The starting design is a 68-residue helical minibinder that lays its first and third helices against a protein from Gammaproteobacteria containing a co-chaperone DjlA N-terminal domain.

Target sequence: MIASSLKSILKIFDERPSSDKEVQDLFNETVLMTLSRATSVDSNIHPVEVGIARQIVEELTGQDVTDRDIRVASSSAIYEVGSLSRYLNAVSSSLSLDRKLELVNGLAKVINADERITEREVFFFNMVVSDLNLRASDLCGLSQTQSF

Starting binder sequence: SDEEAAELKSELRQALRLAEKKKYPKKDIERVRSLVKRINKMLDDPGSDPDDIAKDVEAVMLIILKNN

Modelled complex:
Amino acid sequence: MIASSLKSILKIFDERPSSDKEVQDLFNETVLMTLSRATSVDSNIHPVEVGIARQIVEELTGQDVTDRDIRVASSSAIYEVGSLSRYLNAVSSSLSLDRKLELVNGLAKVINADERITEREVFFFNMVVSDLNLRASDLCGLSQTQSF
Amino acid sequence: SDEEAAELKSELRQALRLAEKKKYPKKDIERVRSLVKRINKMLDDPGSDPDDIAKDVEAVMLIILKNN
Repeated sequence: MIASSLKSILKIFDERPSSDKEVQDLFNETVLMTLSRATSVDSNIHPVEVGIARQIVEELTGQDVTDRDIRVASSSAIYEVGSLSRYLNAVSSSLSLDRKLELVNGLAKVINADERITEREVFFFNMVVSDLNLRASDLCGLSQTQSF
Repeated sequence: SDEEAAELKSELRQALRLAEKKKYPKKDIERVRSLVKRINKMLDDPGSDPDDIAKDVEAVMLIILKNN
């Protein structure tokens, strides 16, 4: 987990990903970092959101993860909002539009898991959209992120 | 595992080379060097606490993020 995060940061800042596998690995880490952080944005850990985040991480990445993995990742200093924002902005050029939209759709599902959407969650969602260089037109007509 | 430890050691060497190549502030380069040395020592010591290793690796990553 931590070794995987260091590998991703080095790929972004020291090397550029050069293969489909390397791009997939970056996407997988980005999904884990973003969705795990979403579960703790409002300072309360919501068990329903943790379970949904785990499921979506598995769906998008093909990796087996546990609820504990989500909770550990969500409390890591590297996943703090400011550090995550820098990472997202840097990785944006390495992710296709489709990959970015998959991530944003997954994020919307996590945030909407208990049908209570807080101002902090809206801010976090908008930060992710902005850091990935997505425009409102990119989001229109796409997915059930409509709950925002 | 031994393979995971070897991979992390290789990534830490790469992190230090990146800091030097990109000419991070001298105190940041020295901090990365000190962290890499400490992490390598903990990886070679079976009694080391994995949480201590994780904390030091996070510190390396934060220095990279700060400087880019």

All structures and outcomes here come from computation, and none from experiment.

On binder helix 1, E11, L12, Q14 and L18 lie along a strip formed by the target's L6, K7, L10, F13 and D14. The binder's E7 and K21 form salt bridges with target K7 and D14, respectively, and its Q14 hydrogen-bonds to target D14 and E15. On binder helix 3, V57, M61, L62, I64 and L65 cover a mostly hydrophobic patch that includes the target's I2, L6, I9, F13, I78 and Y87. Binder E58 hydrogen-bonds to S76 in a target loop, and the terminal N68 rests on target F13.

Each trial edits the binder and is compared with the reference, meaning the best design so far.

Trial 1 combines L18I and E58Q, and it comes out far behind in the prediction. In the reference, L18 sits against target F13 and D14, while E58 hydrogen-bonds to target S76. The edits move a branch closer to the backbone in helix 1 and remove a charge from helix 3. The variant cannot be placed reliably on the target, so there are no new contacts to read, and either edit could be responsible.

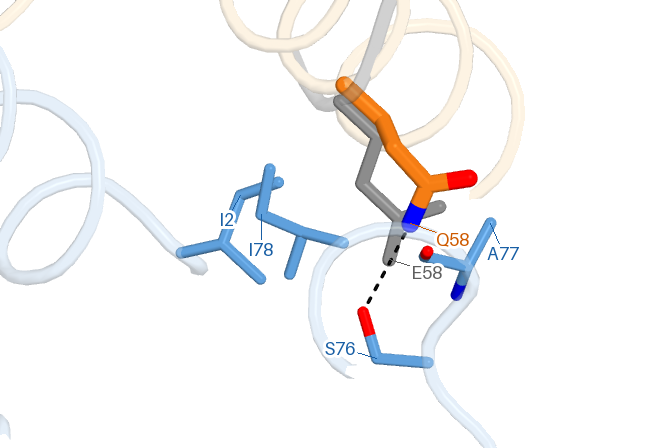
E58Q near target I2, S76, A77 and I78, with the old side chain in gray, the new one in orange and target residues in blue. In every panel, a dashed line is a polar contact in that particular model; some don't hold up in repeat predictions, and the text doesn't count them.

Trial 2 pairs L18K with E58T, and predicted binding is reduced. Lysine brings a charge to the spot beside target F13, and threonine is neutral and shorter than the glutamate that reaches target S76. Again the model settles on no trustworthy arrangement, and the two effects cannot be separated.

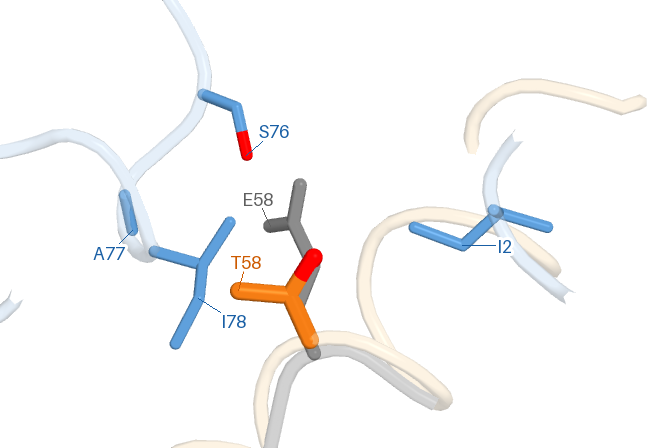
E58T beside the target's S76, A77, I78 and I2.

Trial 3, M61I, leaves predicted binding essentially unchanged. In the middle of the helix 3 face, isoleucine touches the same target residues as methionine: S5, L6, I9 and I78. Binder A54 picks up target I2, while binder L65 lets go of target I78. One aliphatic side chain seems to serve about as well as the other, and M61 stays.

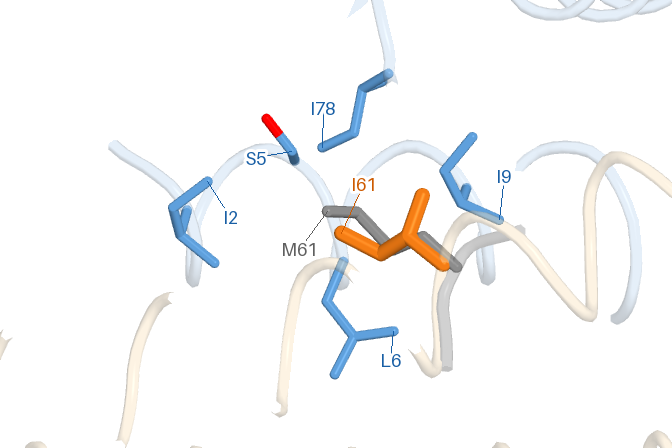
M61I among target I2, S5, L6, I9 and I78.

Trial 4 introduces E7P and L65I, and the pair scores level with the reference. Proline in helix 1 gives up the salt bridge to target K7. Near the end of helix 3, isoleucine keeps target I9 and I78 but trades the aromatic F13 and Y87 for S83 and R86. The salt bridge looks dispensable here, although one edit could be offsetting the other. Neither is kept.

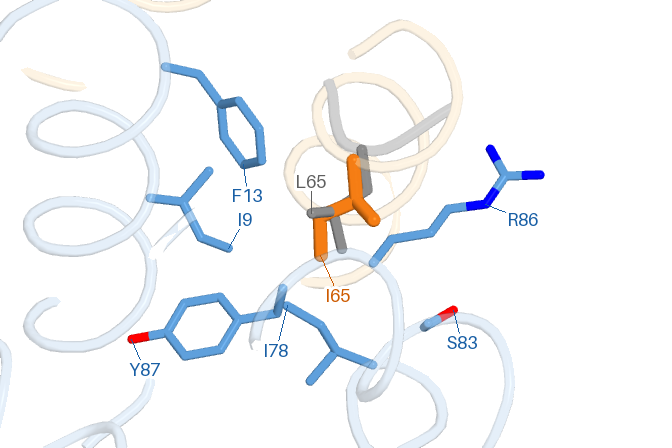
L65I with target I9, F13, I78, S83, R86 and Y87.

Trial 5 is E58D, which makes no real difference to the prediction. Aspartate is one methylene shorter, yet it still hydrogen-bonds to target S76. Either acidic side chain can apparently serve this loop, and the reference retains its glutamate.

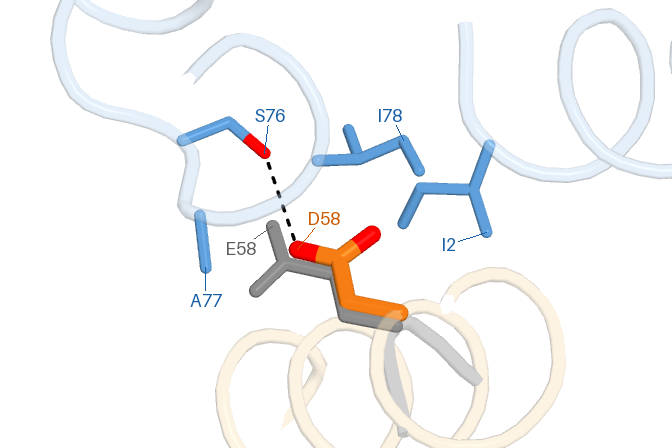
E58D alongside target S76, with I2, A77 and I78 also drawn.

Trial 6 tests K22E with L62F, and the result is computed to be neutral. K22, in helix 1, only grazes target F13, and glutamate there finds no lasting partner. In helix 3, L62 rests on target I78, whereas phenylalanine merely brushes I78 and S83. The larger ring adds no close packing, and both edits are set aside.

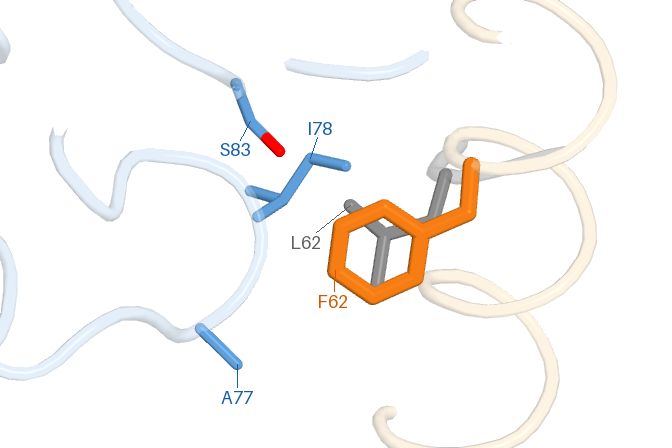
L62F next to target A77, I78 and S83.

Trial 7, L62V, is about as good a predicted binder as the reference. The smaller valine still reaches target I78 and adds A77, while binder I64 loses its contact with target F13. Position 62 appears tolerant of different hydrophobic shapes, but with nothing gained, leucine remains.

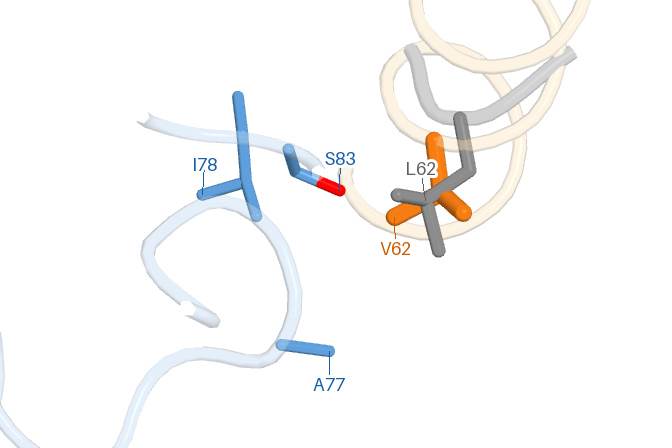
L62V and the neighboring target residues A77, I78 and S83.

Trial 8 makes the single edit E58F, which is computed to be strongly unfavorable. Phenylalanine's side chain cannot make the hydrogen bond to target S76, and the complex no longer has a dependable modelled structure. Since aspartate is tolerated, a reasonable inference is that this loop suits an acidic hydrogen-bond acceptor, though the ring's bulk could also be the problem.

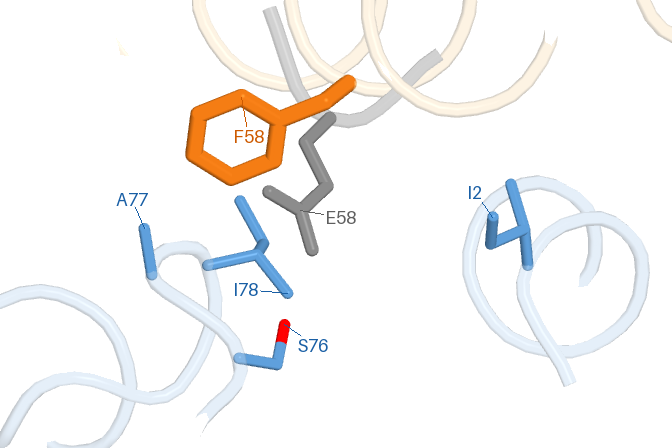
E58F in relation to target I2, S76, A77 and I78.

Trial 9 is M61Y, and predicted binding is improved. Tyrosine keeps methionine's contacts with target S5, I9 and I78 but leaves L6. Binder E58 now leans on target I78, and binder L65 reaches target R86. Meanwhile, binder E11 and L12 stop packing on target L6, and binder Q14 drops its hydrogen bond to target E15. A broad, rigid ring may fill the space between the target's isoleucines better than an aliphatic chain, enough to outweigh those losses. M61Y becomes part of the reference.

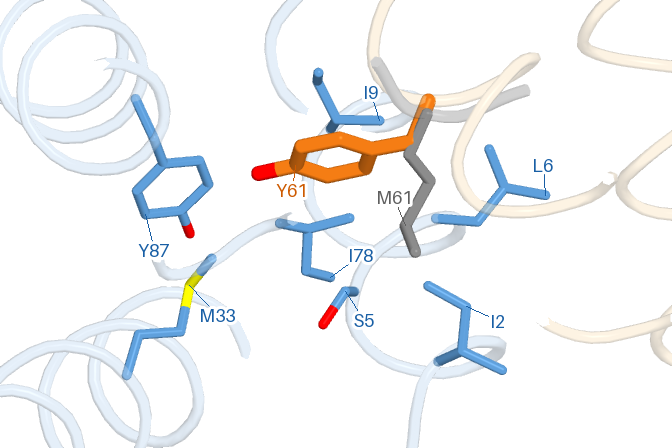
M61Y surrounded by target I2, S5, L6, I9, M33, I78 and Y87.

Trial 10, L12M, scores far below the new reference. By now L12, in helix 1, makes only glancing contact with target L6, yet the methionine variant yields no credible docked structure. So small a contact does not explain the drop. Leucine may help hold the binder's own helices together, but that is conjecture.

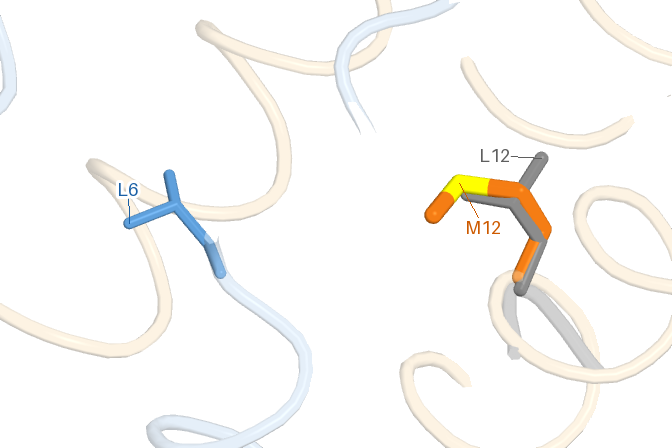
L12M near target L6.

Trial 11 brings V57L together with K66E, both in helix 3, and comes out ahead in the prediction. Valine touches target I2 and L6, whereas leucine packs only on I2. Position 66 just skims target R86, before and after. Leucine generally suits a helix better than valine, and replacing lysine with glutamate near an arginine could turn repulsion into attraction. Either might account for the gain, and both edits are carried forward.

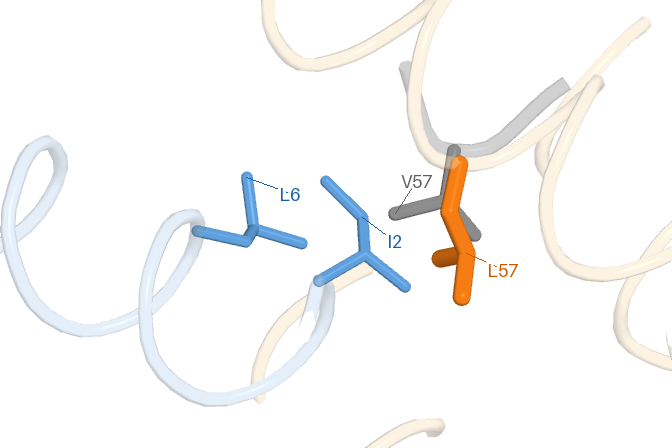
V57L with target I2 and L6.

Trial 12, L18V, gives a much poorer predicted binder. Leucine spans target F13 and D14, but the shorter valine reaches only D14. Binder K22 gains a hydrogen bond to the backbone of target F13, which evidently does not compensate. Leucine's reach onto the aromatic ring probably matters, as may its fit in a helix. The L18 edits could therefore have contributed to the losses in trials 1 and 2.

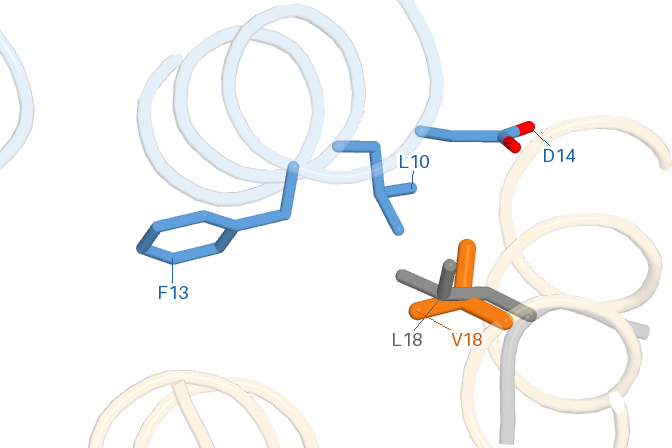
L18V facing target L10, F13 and D14.

Trial 13 is L57E, and predicted binding holds steady. Glutamate gives up the packing on target I2 and only lightly meets S4 and L6. Binder E58 also leaves target I2, while binder E11 gains a hydrogen bond to target S4. That a charge is tolerated suggests position 57 lies at the rim, where hydrophobic contact is optional. L57 is retained.

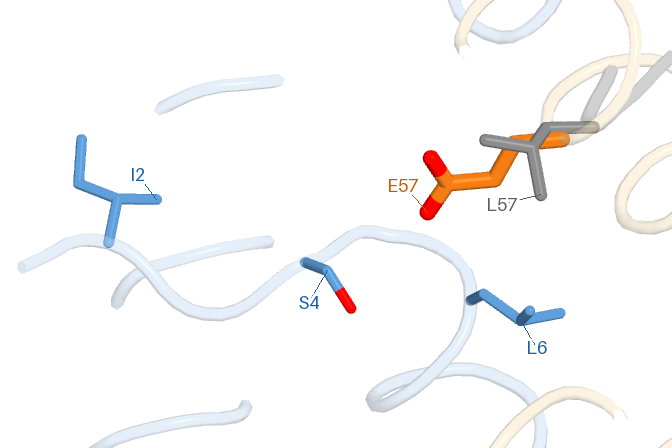
L57E near target I2, S4 and L6.

Trial 14, L57W, falls well behind the reference in the prediction. Tryptophan packs on target L6 and I78 instead of I2, and binder Y61 picks up target L6. Binder E7 loses its salt bridge to target K7, and binder E58 loses target I2. Earlier trials give up those contacts at no net cost, so the likelier explanation is that the bulky indole pushes into the central patch and disturbs how the helices sit.

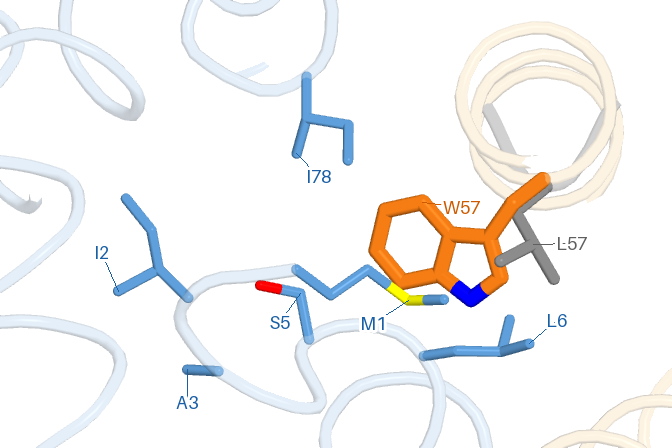
L57W amid target M1, I2, A3, S5, L6 and I78.

Trial 15 tries Y61Q, which is computed to be unfavorable. Glutamine keeps target S5, I9 and I78, swaps I2 for L6 and hydrogen-bonds to S4. Binder E11 and L12 return to target L6, and binder E58 bonds to the backbone of target A77. However, binder L57 and E58 both lose target I2, and E58 also loses target I78. The new hydrogen bonds apparently cannot make up for putting a polar amide where a ring covers hydrophobic surface, so Y61 stays.

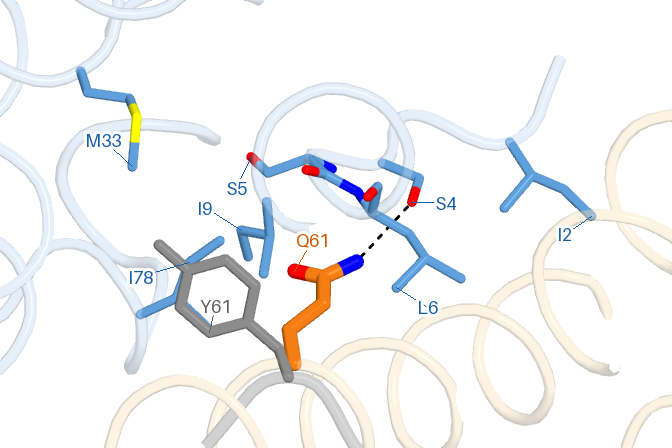
Y61Q among target I2, S4, S5, L6, I9, M33 and I78.

Trial 16, A15G, scores about the same as the reference. This helix 1 position has only marginal contact with target L10 as either residue. The methyl group seems to add little to the interface, and the reference keeps its alanine.

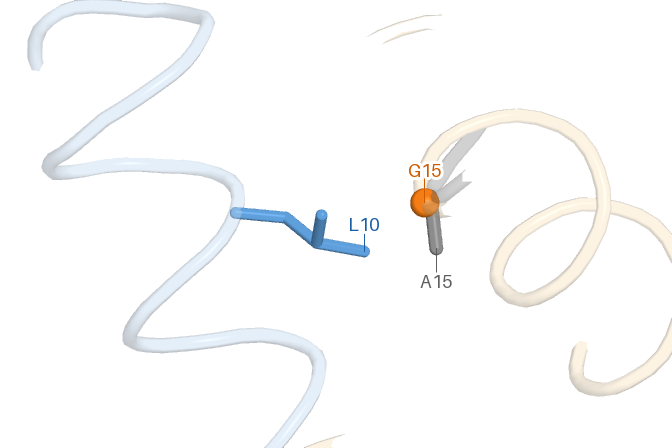
A15G beside target L10.

Trial 17 is E11L, and it is a better predicted binder. Leucine packs on the same target residues as glutamate, K7 and L10, so the gain presumably lies in the character of the contact. A nonpolar side chain suits target L10 and the hydrocarbon stem of K7, and it avoids partly burying a carboxylate that makes no salt bridge there. The edit is kept.

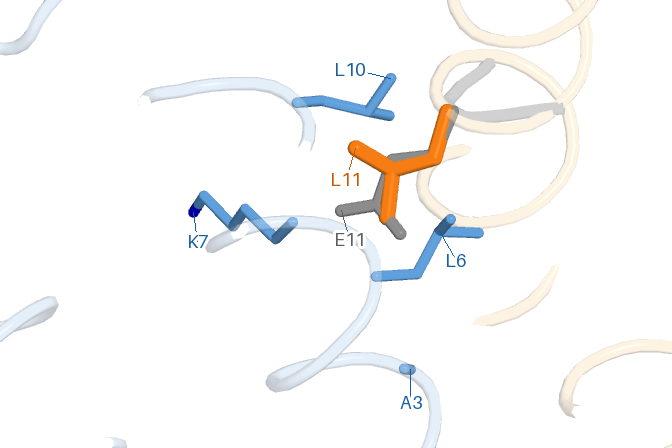
E11L with target A3, L6, K7 and L10.

The best design overall carries E11L, V57L, M61Y and K66E. It scores far above the starting design, and its modelled interface is a confident one.

Final binder sequence: SDEEAAELKSLLRQALRLAEKKKYPKKDIERVRSLVKRINKMLDDPGSDPDDIAKDLEAVYLIILENN

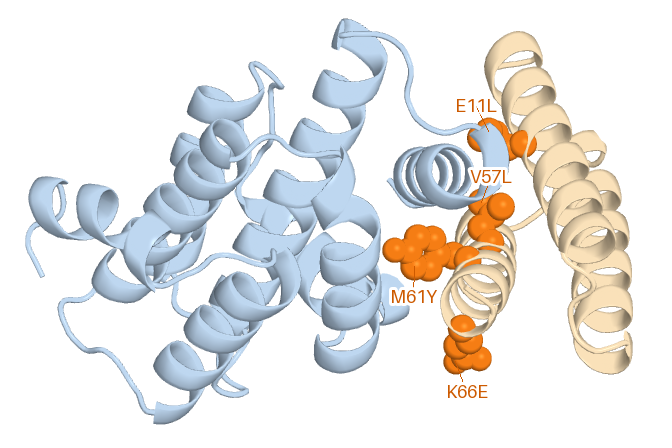
The whole final complex, with the target in pale blue, the binder in pale orange and the side chains that differ from the start as orange spheres.

For this target, the predictions favor hydrophobic packing from both helices, with polar contacts at the edges. The clearest preferences are tyrosine at binder position 61, covering target I2, S5, I9 and I78; leucine at 11, against target K7 and L10; and leucine at 18, long enough to reach target F13. Position 58 does well with glutamate or aspartate bonding to target S76, and 12 prefers leucine to methionine despite its slight contact.

Binder L62, I64 and L65 extend the hydrophobic face over target I9, F13, I78 and Y87, with some latitude at 62 and possibly 65. Binder Q14 and K21 pair with target D14, though neither is tested, and E7 pairs with target K7 but may be optional. Leucine at 57 and glutamate at 66 are favored as a pair, although 57 also accepts glutamate.

The predictions argue against tryptophan at 57, phenylalanine at 58, glutamine at 61, valine at 18 and methionine at 12. They also caution against trading a well-seated hydrophobic side chain for an extra hydrogen bond, an exchange that comes out behind at both 18 and 61.